Q: How does the starting design sit on its target, a SWIM-type domain-containing protein from unclassified Bacteroidota?

Target: MSNARPNLTEAAIRERTAGGSFERGERYFENDAVQHVTVHPDDDELEAQVQGSETLPYTVTVAYTDDGSVEEAECTCPYHAGSWCKHIVAALLAHLRDARQQETSRLASLLDGMDRDQLASLVKRLAARDPRVVEWLEEERGA

Starting minibinder, 63 residues: NLEYYKRIIIYLRQQGNHKATRKAKRELIREYREEMRRRHHHHHHDEEAAELAQELAEFIRLN

Predicted structure:
């Protein structure tokens, strides 16, 4: 929940990179180079291992602000420019995916064991609280 | 002194102060990157920078 904020987007990550580092980080993420992701939610921190071509993986460590932007991001790789390396990009993308998956899993847990009538009632109550629910349902049925 | 920061990290970990340990790790990484940048700029020794990066990566993984 606190591990991925609306303020941390792919666009925000790209703004902190130079050259092709964002695209290279995307490839690392897509090729499963990010390993052993550890989230410290009470401390707003992320630690991840990112496997490159070297024998030892690099460690990425991130501290987030209270509003979910990145306060500090560091990597043990030899990239010495002031902008973010591909390993930082890959780790942040992995965190965004994990946060989305956690939200989906939390939703599944909340719905588990509900029958059809219970689900219908829940949807009606949500729609009463926010009429956008009807719009979203229409969009999903038209997909 | 990079060795001084390493000793601080080991001490903080032994005390169980995990938040301070992680912050000290980020500080050590910044100090290593500055040293790698200085060596690249002044001496053009990419091999030395790579060696420092491997030393750093090993220390951080173990601590």
């Amino acid at each position: 929940m606190s591990n991925a904020r609306p303020n941390l987007t792919e666009a925000a990550i790209r703004e902190r990179t130079a050259g092709g580092s964002f695209e290279r980080g995307e490839r690392y993420f897509e090729n499963d180079a990010v390993q052993h992701v550890t989230v410290h939610p009470d401390d707003d921190e992320l630690e991840a291992q990112v496997q490159g071509s070297e024998t030892l993986p690099y460690t990425v460590t991130v501290a987030y602000t209270d509003d979910g932007s990145v306060e500090e991001a560091e990597c043990t790789c030899p990239y010495h420019a002031g902008s973010w390396c591909k390993h930082i990009v890959a780790a942040l993308l992995a965190h965004l995916r994990d946060a989305r998956q956690q939200e989906t899993s939390r939703l599944a847990s909340l719905l588990d064991g509900m029958d059809r009538d219970q689900l219908a009632s829940l949807v009606k109550r949500l729609a009463a609280r926010d009429p956008r629910v009807v719009e979203w349902l229409e969009e999903e049925r038209g997909a | 002194n990079l060795e001084y920061y390493k000793r601080i990290i080991i001490y903080l970990r032994q005390q169980g102060n995990h938040k301070a340990t992680r912050k000290a790790k980020r500080e050590l990484i910044r100090e290593y990157r500055e040293e790698m940048r200085r060596r690249h700029h002044h001496h053009h020794h990419d091999e030395e920078a790579a060696e420092l990066a491997q030393e750093l990566a090993e220390f951080i993984r173990l601590n």

A: All structures and outcomes here are computed predictions, and none is measured. The binder's second helix lays lysines and arginines along an acidic stretch of the target: Asp43, Glu45, Glu47, Glu72 and Glu74. Its far end reaches the target loop bearing Pro78 and His80. The third helix rests against target Leu56, Thr59, Thr76 and Pro78. Each step is compared with the parent, the best design so far.

Q: What does K19D/M36L/R37A do?

A: In the second helix, binder Lys19 touches target Asp43, Met36 touches target Pro78, and Arg37 hydrogen-bonds to the backbone of target His80. The variant ranks far worse. Leu36 keeps the proline contact, but Ala37 loses the histidine, and Asp19 puts negative charge near target Asp43 and Glu45. Repulsion is a plausible cause, though the mutations are not separated.

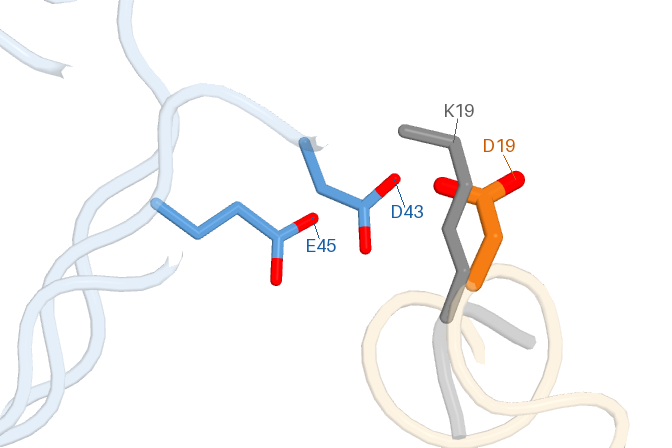
K19D beside target Asp43 and Glu45, with the old side chain gray, the new one orange and target residues blue. Throughout, dashed lines are the polar contacts of just the one model drawn; some don't hold up in repeat predictions, and the text doesn't count them.

Q: And L56Y, in the third helix?

A: Binder Leu56 rests against target Thr76. Replacing it is expected to hurt. The tyrosine finds no steady contact, and the binder's contacts from Met36 and Arg37 to the target loop disappear. The larger ring may fit less comfortably than leucine.

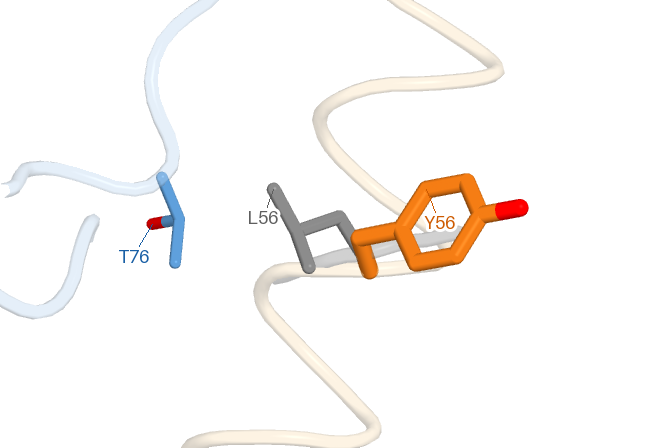
L56Y beside target Thr76.

Q: What about A53F?

A: Binder Ala53, also in the third helix, touches target Pro78. The mutation is predicted to stabilize the complex, and this design becomes the parent. Phe53 reaches target Cys77 as well as Pro78, and binder Arg33 gains a hydrogen bond to the Cys77 backbone. The ring probably covers loop surface that a methyl group cannot reach.

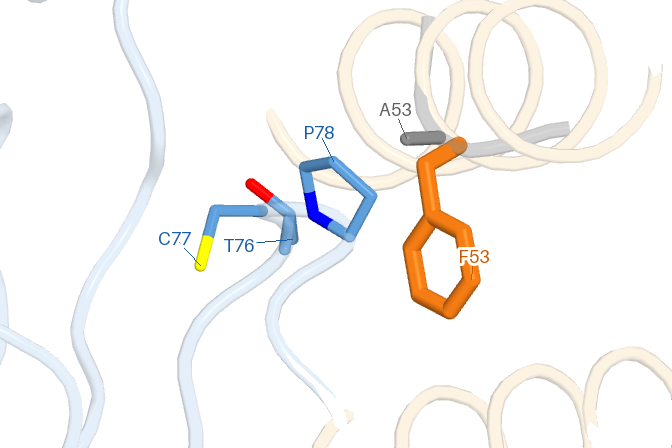
A53F with target Thr76, Cys77 and Pro78.

Q: How does R22K/R30Y/E58S fare?

A: Binder Arg22 forms salt bridges with target Asp43 and Glu45, Arg30 does so with target Glu72 and Glu74, and Glu58 grazes target Leu56. This step ranks far worse. The binder can no longer be placed reliably, so its new contacts are unknown. Weakened charge pairing at both arginine sites may be responsible.

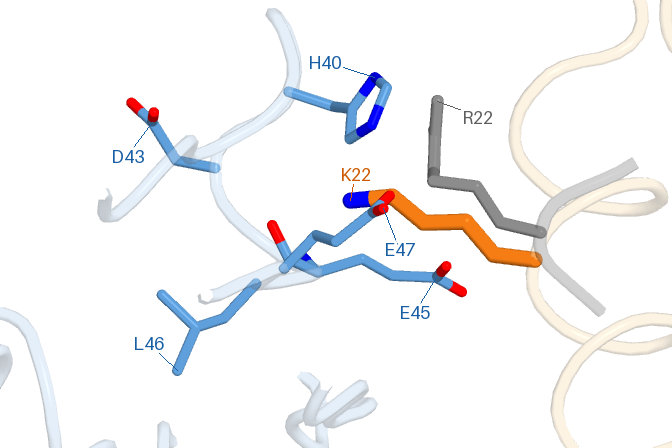
R22K with target His40, Asp43, Glu45 and Glu47.

Q: What happens with I29L?

A: Binder Ile29, in the second helix, lies over target Glu74, Cys75 and Thr76. The swap is expected to hurt badly. Leucine touches the same residues, but binder Lys25 loses its salt bridge to target Glu47, and binder Leu56 leaves target Thr76. Isoleucine branches closer to the backbone, and that shape may seat the neighbouring side chains better.

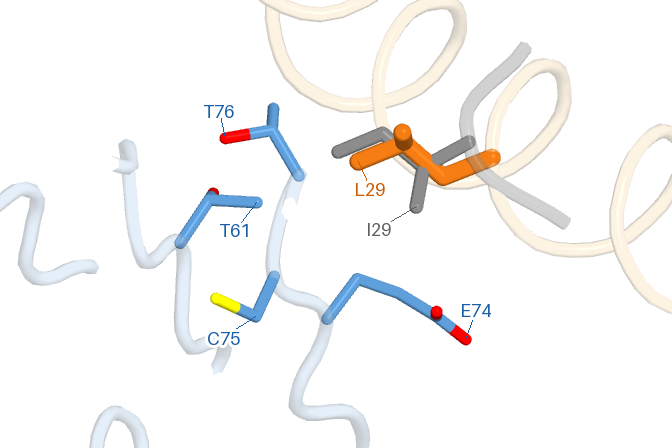
I29L with target Thr61, Glu74, Cys75 and Thr76.

Q: And R22K/R33Q/R61I?

A: Binder Arg22 pairs with target Asp43 and Glu45, Arg33 hydrogen-bonds to the backbone of target Cys75, Cys77 and Tyr79, and Arg61 touches target Leu56. Together the mutations are predicted to destabilize the complex greatly, and no trustworthy arrangement emerges. R22K is again a suspect, but so is the loss of positive charge at the loop.

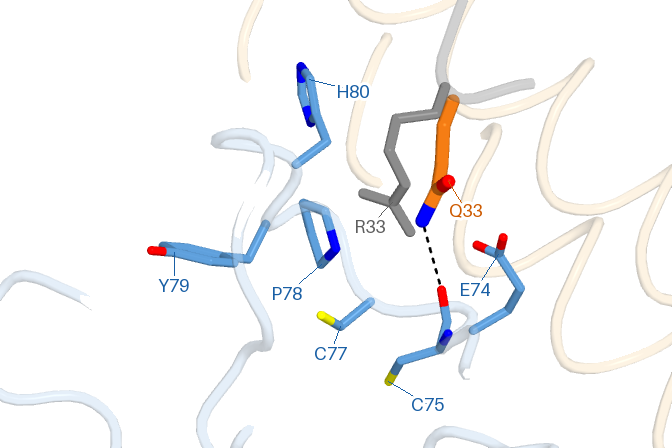
R33Q with target Cys75, Cys77, Tyr79 and His80.

Q: What comes of R33K/R37A/A57Q?

A: Binder Arg33 holds that loop backbone, Arg37 now only brushes target His80, and Ala57 touches target Leu56. The ranking is essentially unchanged, so the parent stays. Lys33 makes the same backbone hydrogen bonds, Ala37 has no lasting contact, and Gln57 meets target Tyr58. Lysine's charged amine appears able to stand in for arginine as a donor to backbone carbonyls.

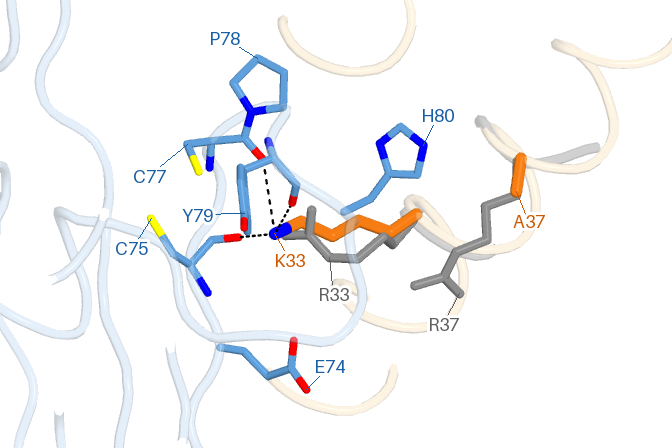
R33K and R37A with target Cys75, Cys77, Tyr79 and His80.

Q: How about K19R?

A: Binder Lys19 lies against target Asp43. The variant ranks level with the parent and is not kept. Arginine adds a salt bridge to that aspartate, but at the edge of an interface, competition from water may leave such a pair worth little.

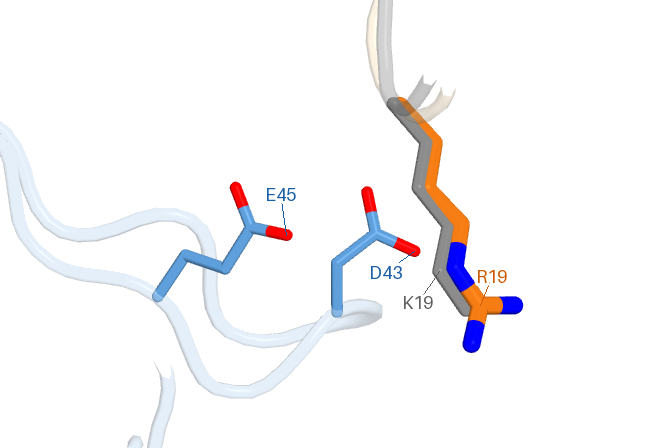
K19R beside target Asp43 and Glu45.

Q: What does R26Q/R33Y/R61K do?

A: Binder Arg26 bridges target Glu45 and Glu72 and hydrogen-bonds to target Thr61. Arg33 holds the target loop, and Arg61 touches target Leu56. This combination is expected to hurt severely. Gln26 only skims the surface, Tyr33 and Lys61 have no steady partners, and the binder shifts, breaking its Arg22 salt bridge to target Asp43. Removing charged anchors from the second helix probably lets it slide.

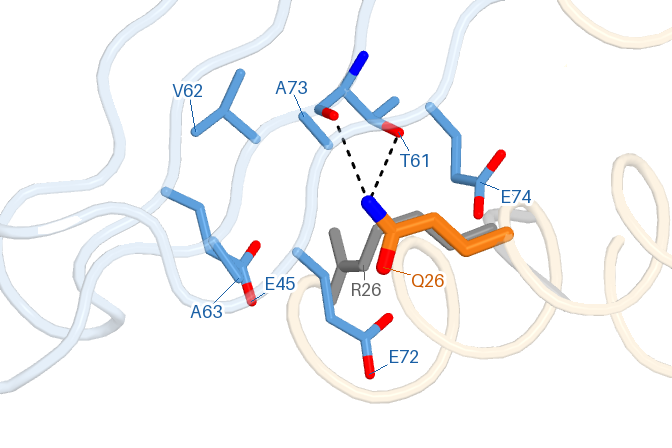
R26Q with target Glu45, Thr61, Glu72 and Glu74.

Q: And R30K alone?

A: Binder Arg30 pairs with target Glu72 and Glu74. No real change is predicted, and the parent stays. Lysine keeps the Glu72 salt bridge and still touches Glu74, although binder Glu27 now sits near the like-charged target Glu72. A positive charge may be enough here.

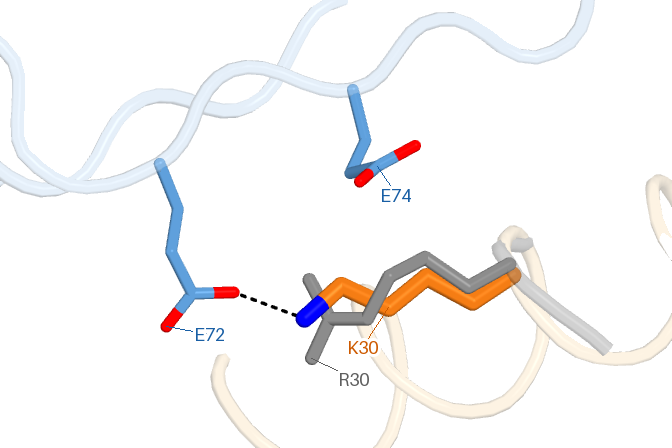
R30K beside target Glu72 and Glu74.

Q: What about R22K/R26M/H40N?

A: Binder Arg22 and Arg26 between them engage target Asp43, Glu45 and Glu72, while the binder's own His40 has no stable contact. The result ranks far worse, with no dependable binding geometry. Methionine cannot form salt bridges and lysine has less reach than arginine, so the hold on the acidic patch probably weakens.

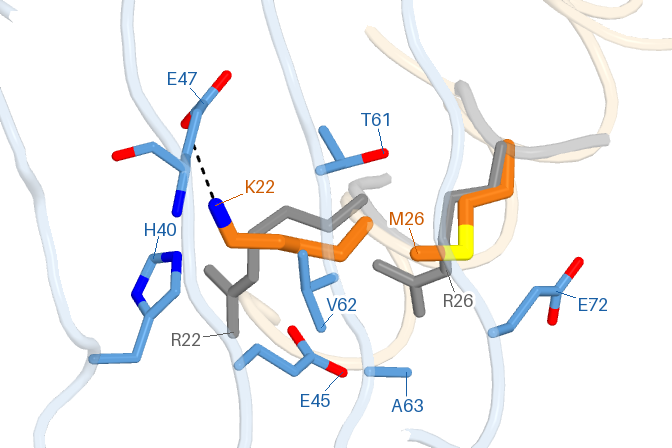
R26M and R22K with target His40, Glu45, Thr61 and Glu72.

Q: How does I29N/H40L/Q54S do?

A: Binder Ile29 covers target Glu74 through Thr76, binder His40 has no regular partner, and Gln54 grazes target Glu54 and Leu56. These mutations are predicted to destabilize the complex sharply, and the binder's placement becomes uncertain. Polar asparagine is the likeliest cause, given how poorly even leucine does at position 29, but this step does not isolate it.

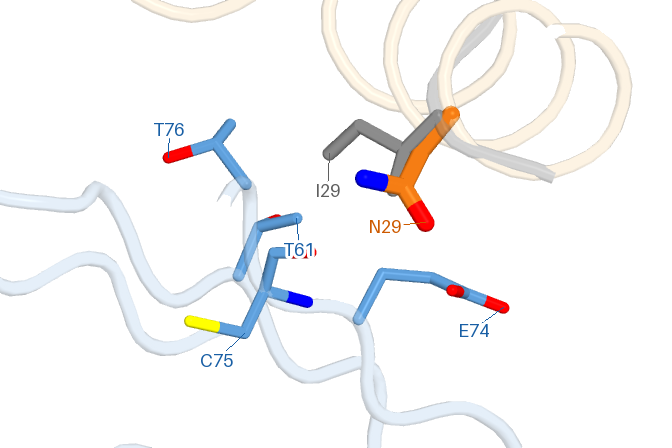
I29N, laid onto the parent's pose, with target Thr61, Glu74, Cys75 and Thr76.

Q: What happens with Y32F/R33K/A57Q?

A: Binder Tyr32, in the second helix, makes no steady target contact. Arg33 bonds to the target loop backbone, and Ala57 touches target Leu56. The set is expected to help, and it becomes the parent. Lys33 keeps the backbone bonds, Gln57 lies against target Tyr58, and binder Arg37 settles against target His80, while Phe32 stays off the target.

The earlier, neutral R33K/R37A/A57Q shares two of these mutations, so the difference may come from Phe32, from keeping Arg37, or from both. The contacts do not explain any benefit from Phe32.

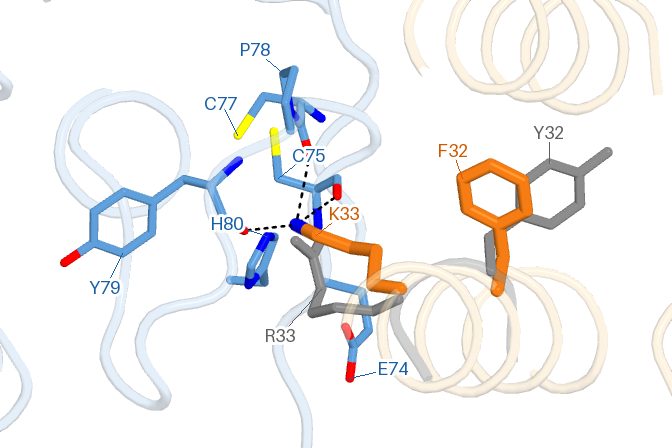
R33K and Y32F with target Cys75, Cys77, Tyr79 and His80.

Q: And E58L?

A: Binder Glu58, in the third helix, makes only glancing contact with target Leu56. The variant ranks about the same and is not carried forward. Leucine hardly reaches that residue either, which may be why its hydrophobicity adds little. Elsewhere, the binder gains contacts with target His80 but loses the salt bridge to target Glu47.

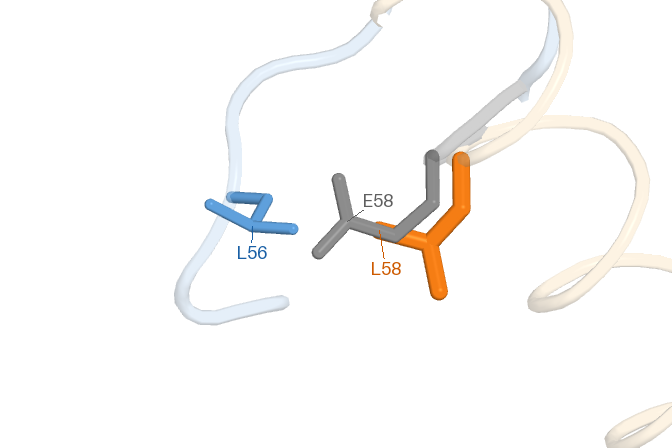
E58L beside target Leu56.

Q: What comes of E35N/R37A/R61F?

A: Binder Glu35 has no steady target partner, Arg37 touches target His80, and Arg61 brushes target Leu56 and Thr59. The predicted effect is neutral, so the parent stands. Phe61 lies against target Gln49, Leu56 and Pro57, while Ala37 nearly loses the histidine and Asn35 stays off the target. Gains and losses may cancel, or these positions may matter little.

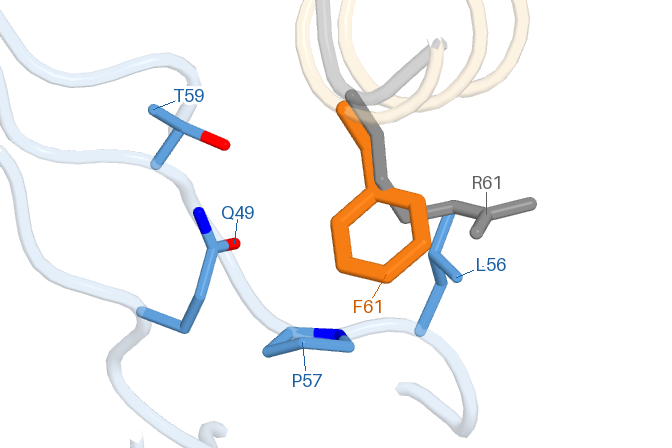
R61F with target Gln49, Leu56, Pro57 and Thr59.

Q: How about R26H/R37Q/L56Y?

A: Binder Arg26 bridges target Glu45 and Glu72, Arg37 touches target His80, and binder Leu56 meets target Thr76. The variant ranks far worse. Gln37 and Tyr56 keep those contacts, and His26 still hydrogen-bonds to target Thr61, but the salt bridges at position 26 vanish, as does the one from binder Lys23 to target Glu72. Short, mostly neutral histidine probably suits this acidic site poorly, though L56Y also ranks worse on its own in the starting design.

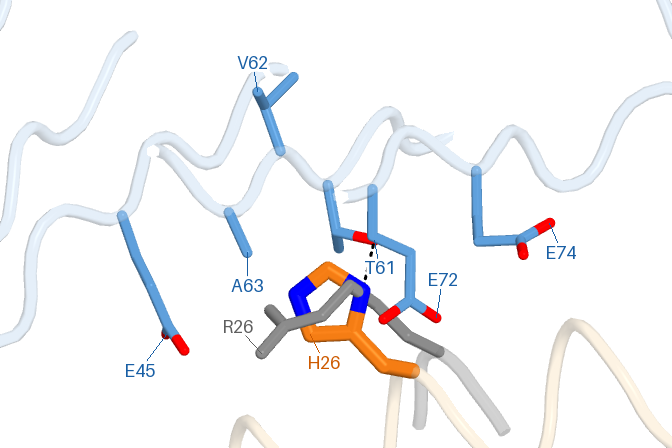
R26H with target Glu45, Thr61, Val62 and Glu72.

Q: Which design is best overall?

A: The one carrying Y32F/R33K/A53F/A57Q. It ranks better than the start, and its interface is predicted with confidence.

Final design: NLEYYKRIIIYLRQQGNHKATRKAKRELIREFKEEMRRRHHHHHHDEEAAELFQELQEFIRLN

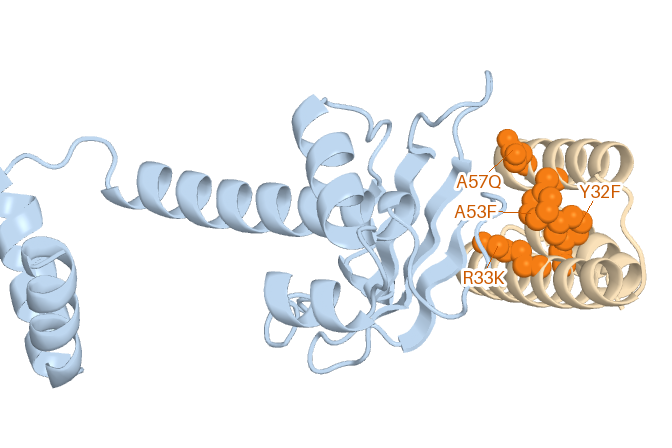
The whole final complex, with the target pale blue, the binder pale orange and the side chains that differ from the start as orange spheres.

Q: What does this target want from a binder?

A: The predictions favor a positively charged helix along the target's acidic patch. They favor keeping binder Arg26 between target Glu45 and Glu72, and Arg22 beside target Asp43 and Glu45. Every variant replacing either ranks far worse, though always with other mutations present. Lysine or arginine serves at binder positions 19 and 30, and at 33, which donates hydrogen bonds to the target loop backbone.

For nonpolar contact, they favor binder Ile29 over target Glu74 and Thr76, binder Phe53 against target Cys77 and Pro78, and binder Leu56 on target Thr76. Binder positions 37, 58 and 61 look more tolerant.

They disfavor replacing binder Ile29, even with leucine, and putting tyrosine at 56. Less certainly, since the evidence comes from combined mutations, they disfavor an acid at binder position 19 and uncharged side chains at 26, 30 or 33.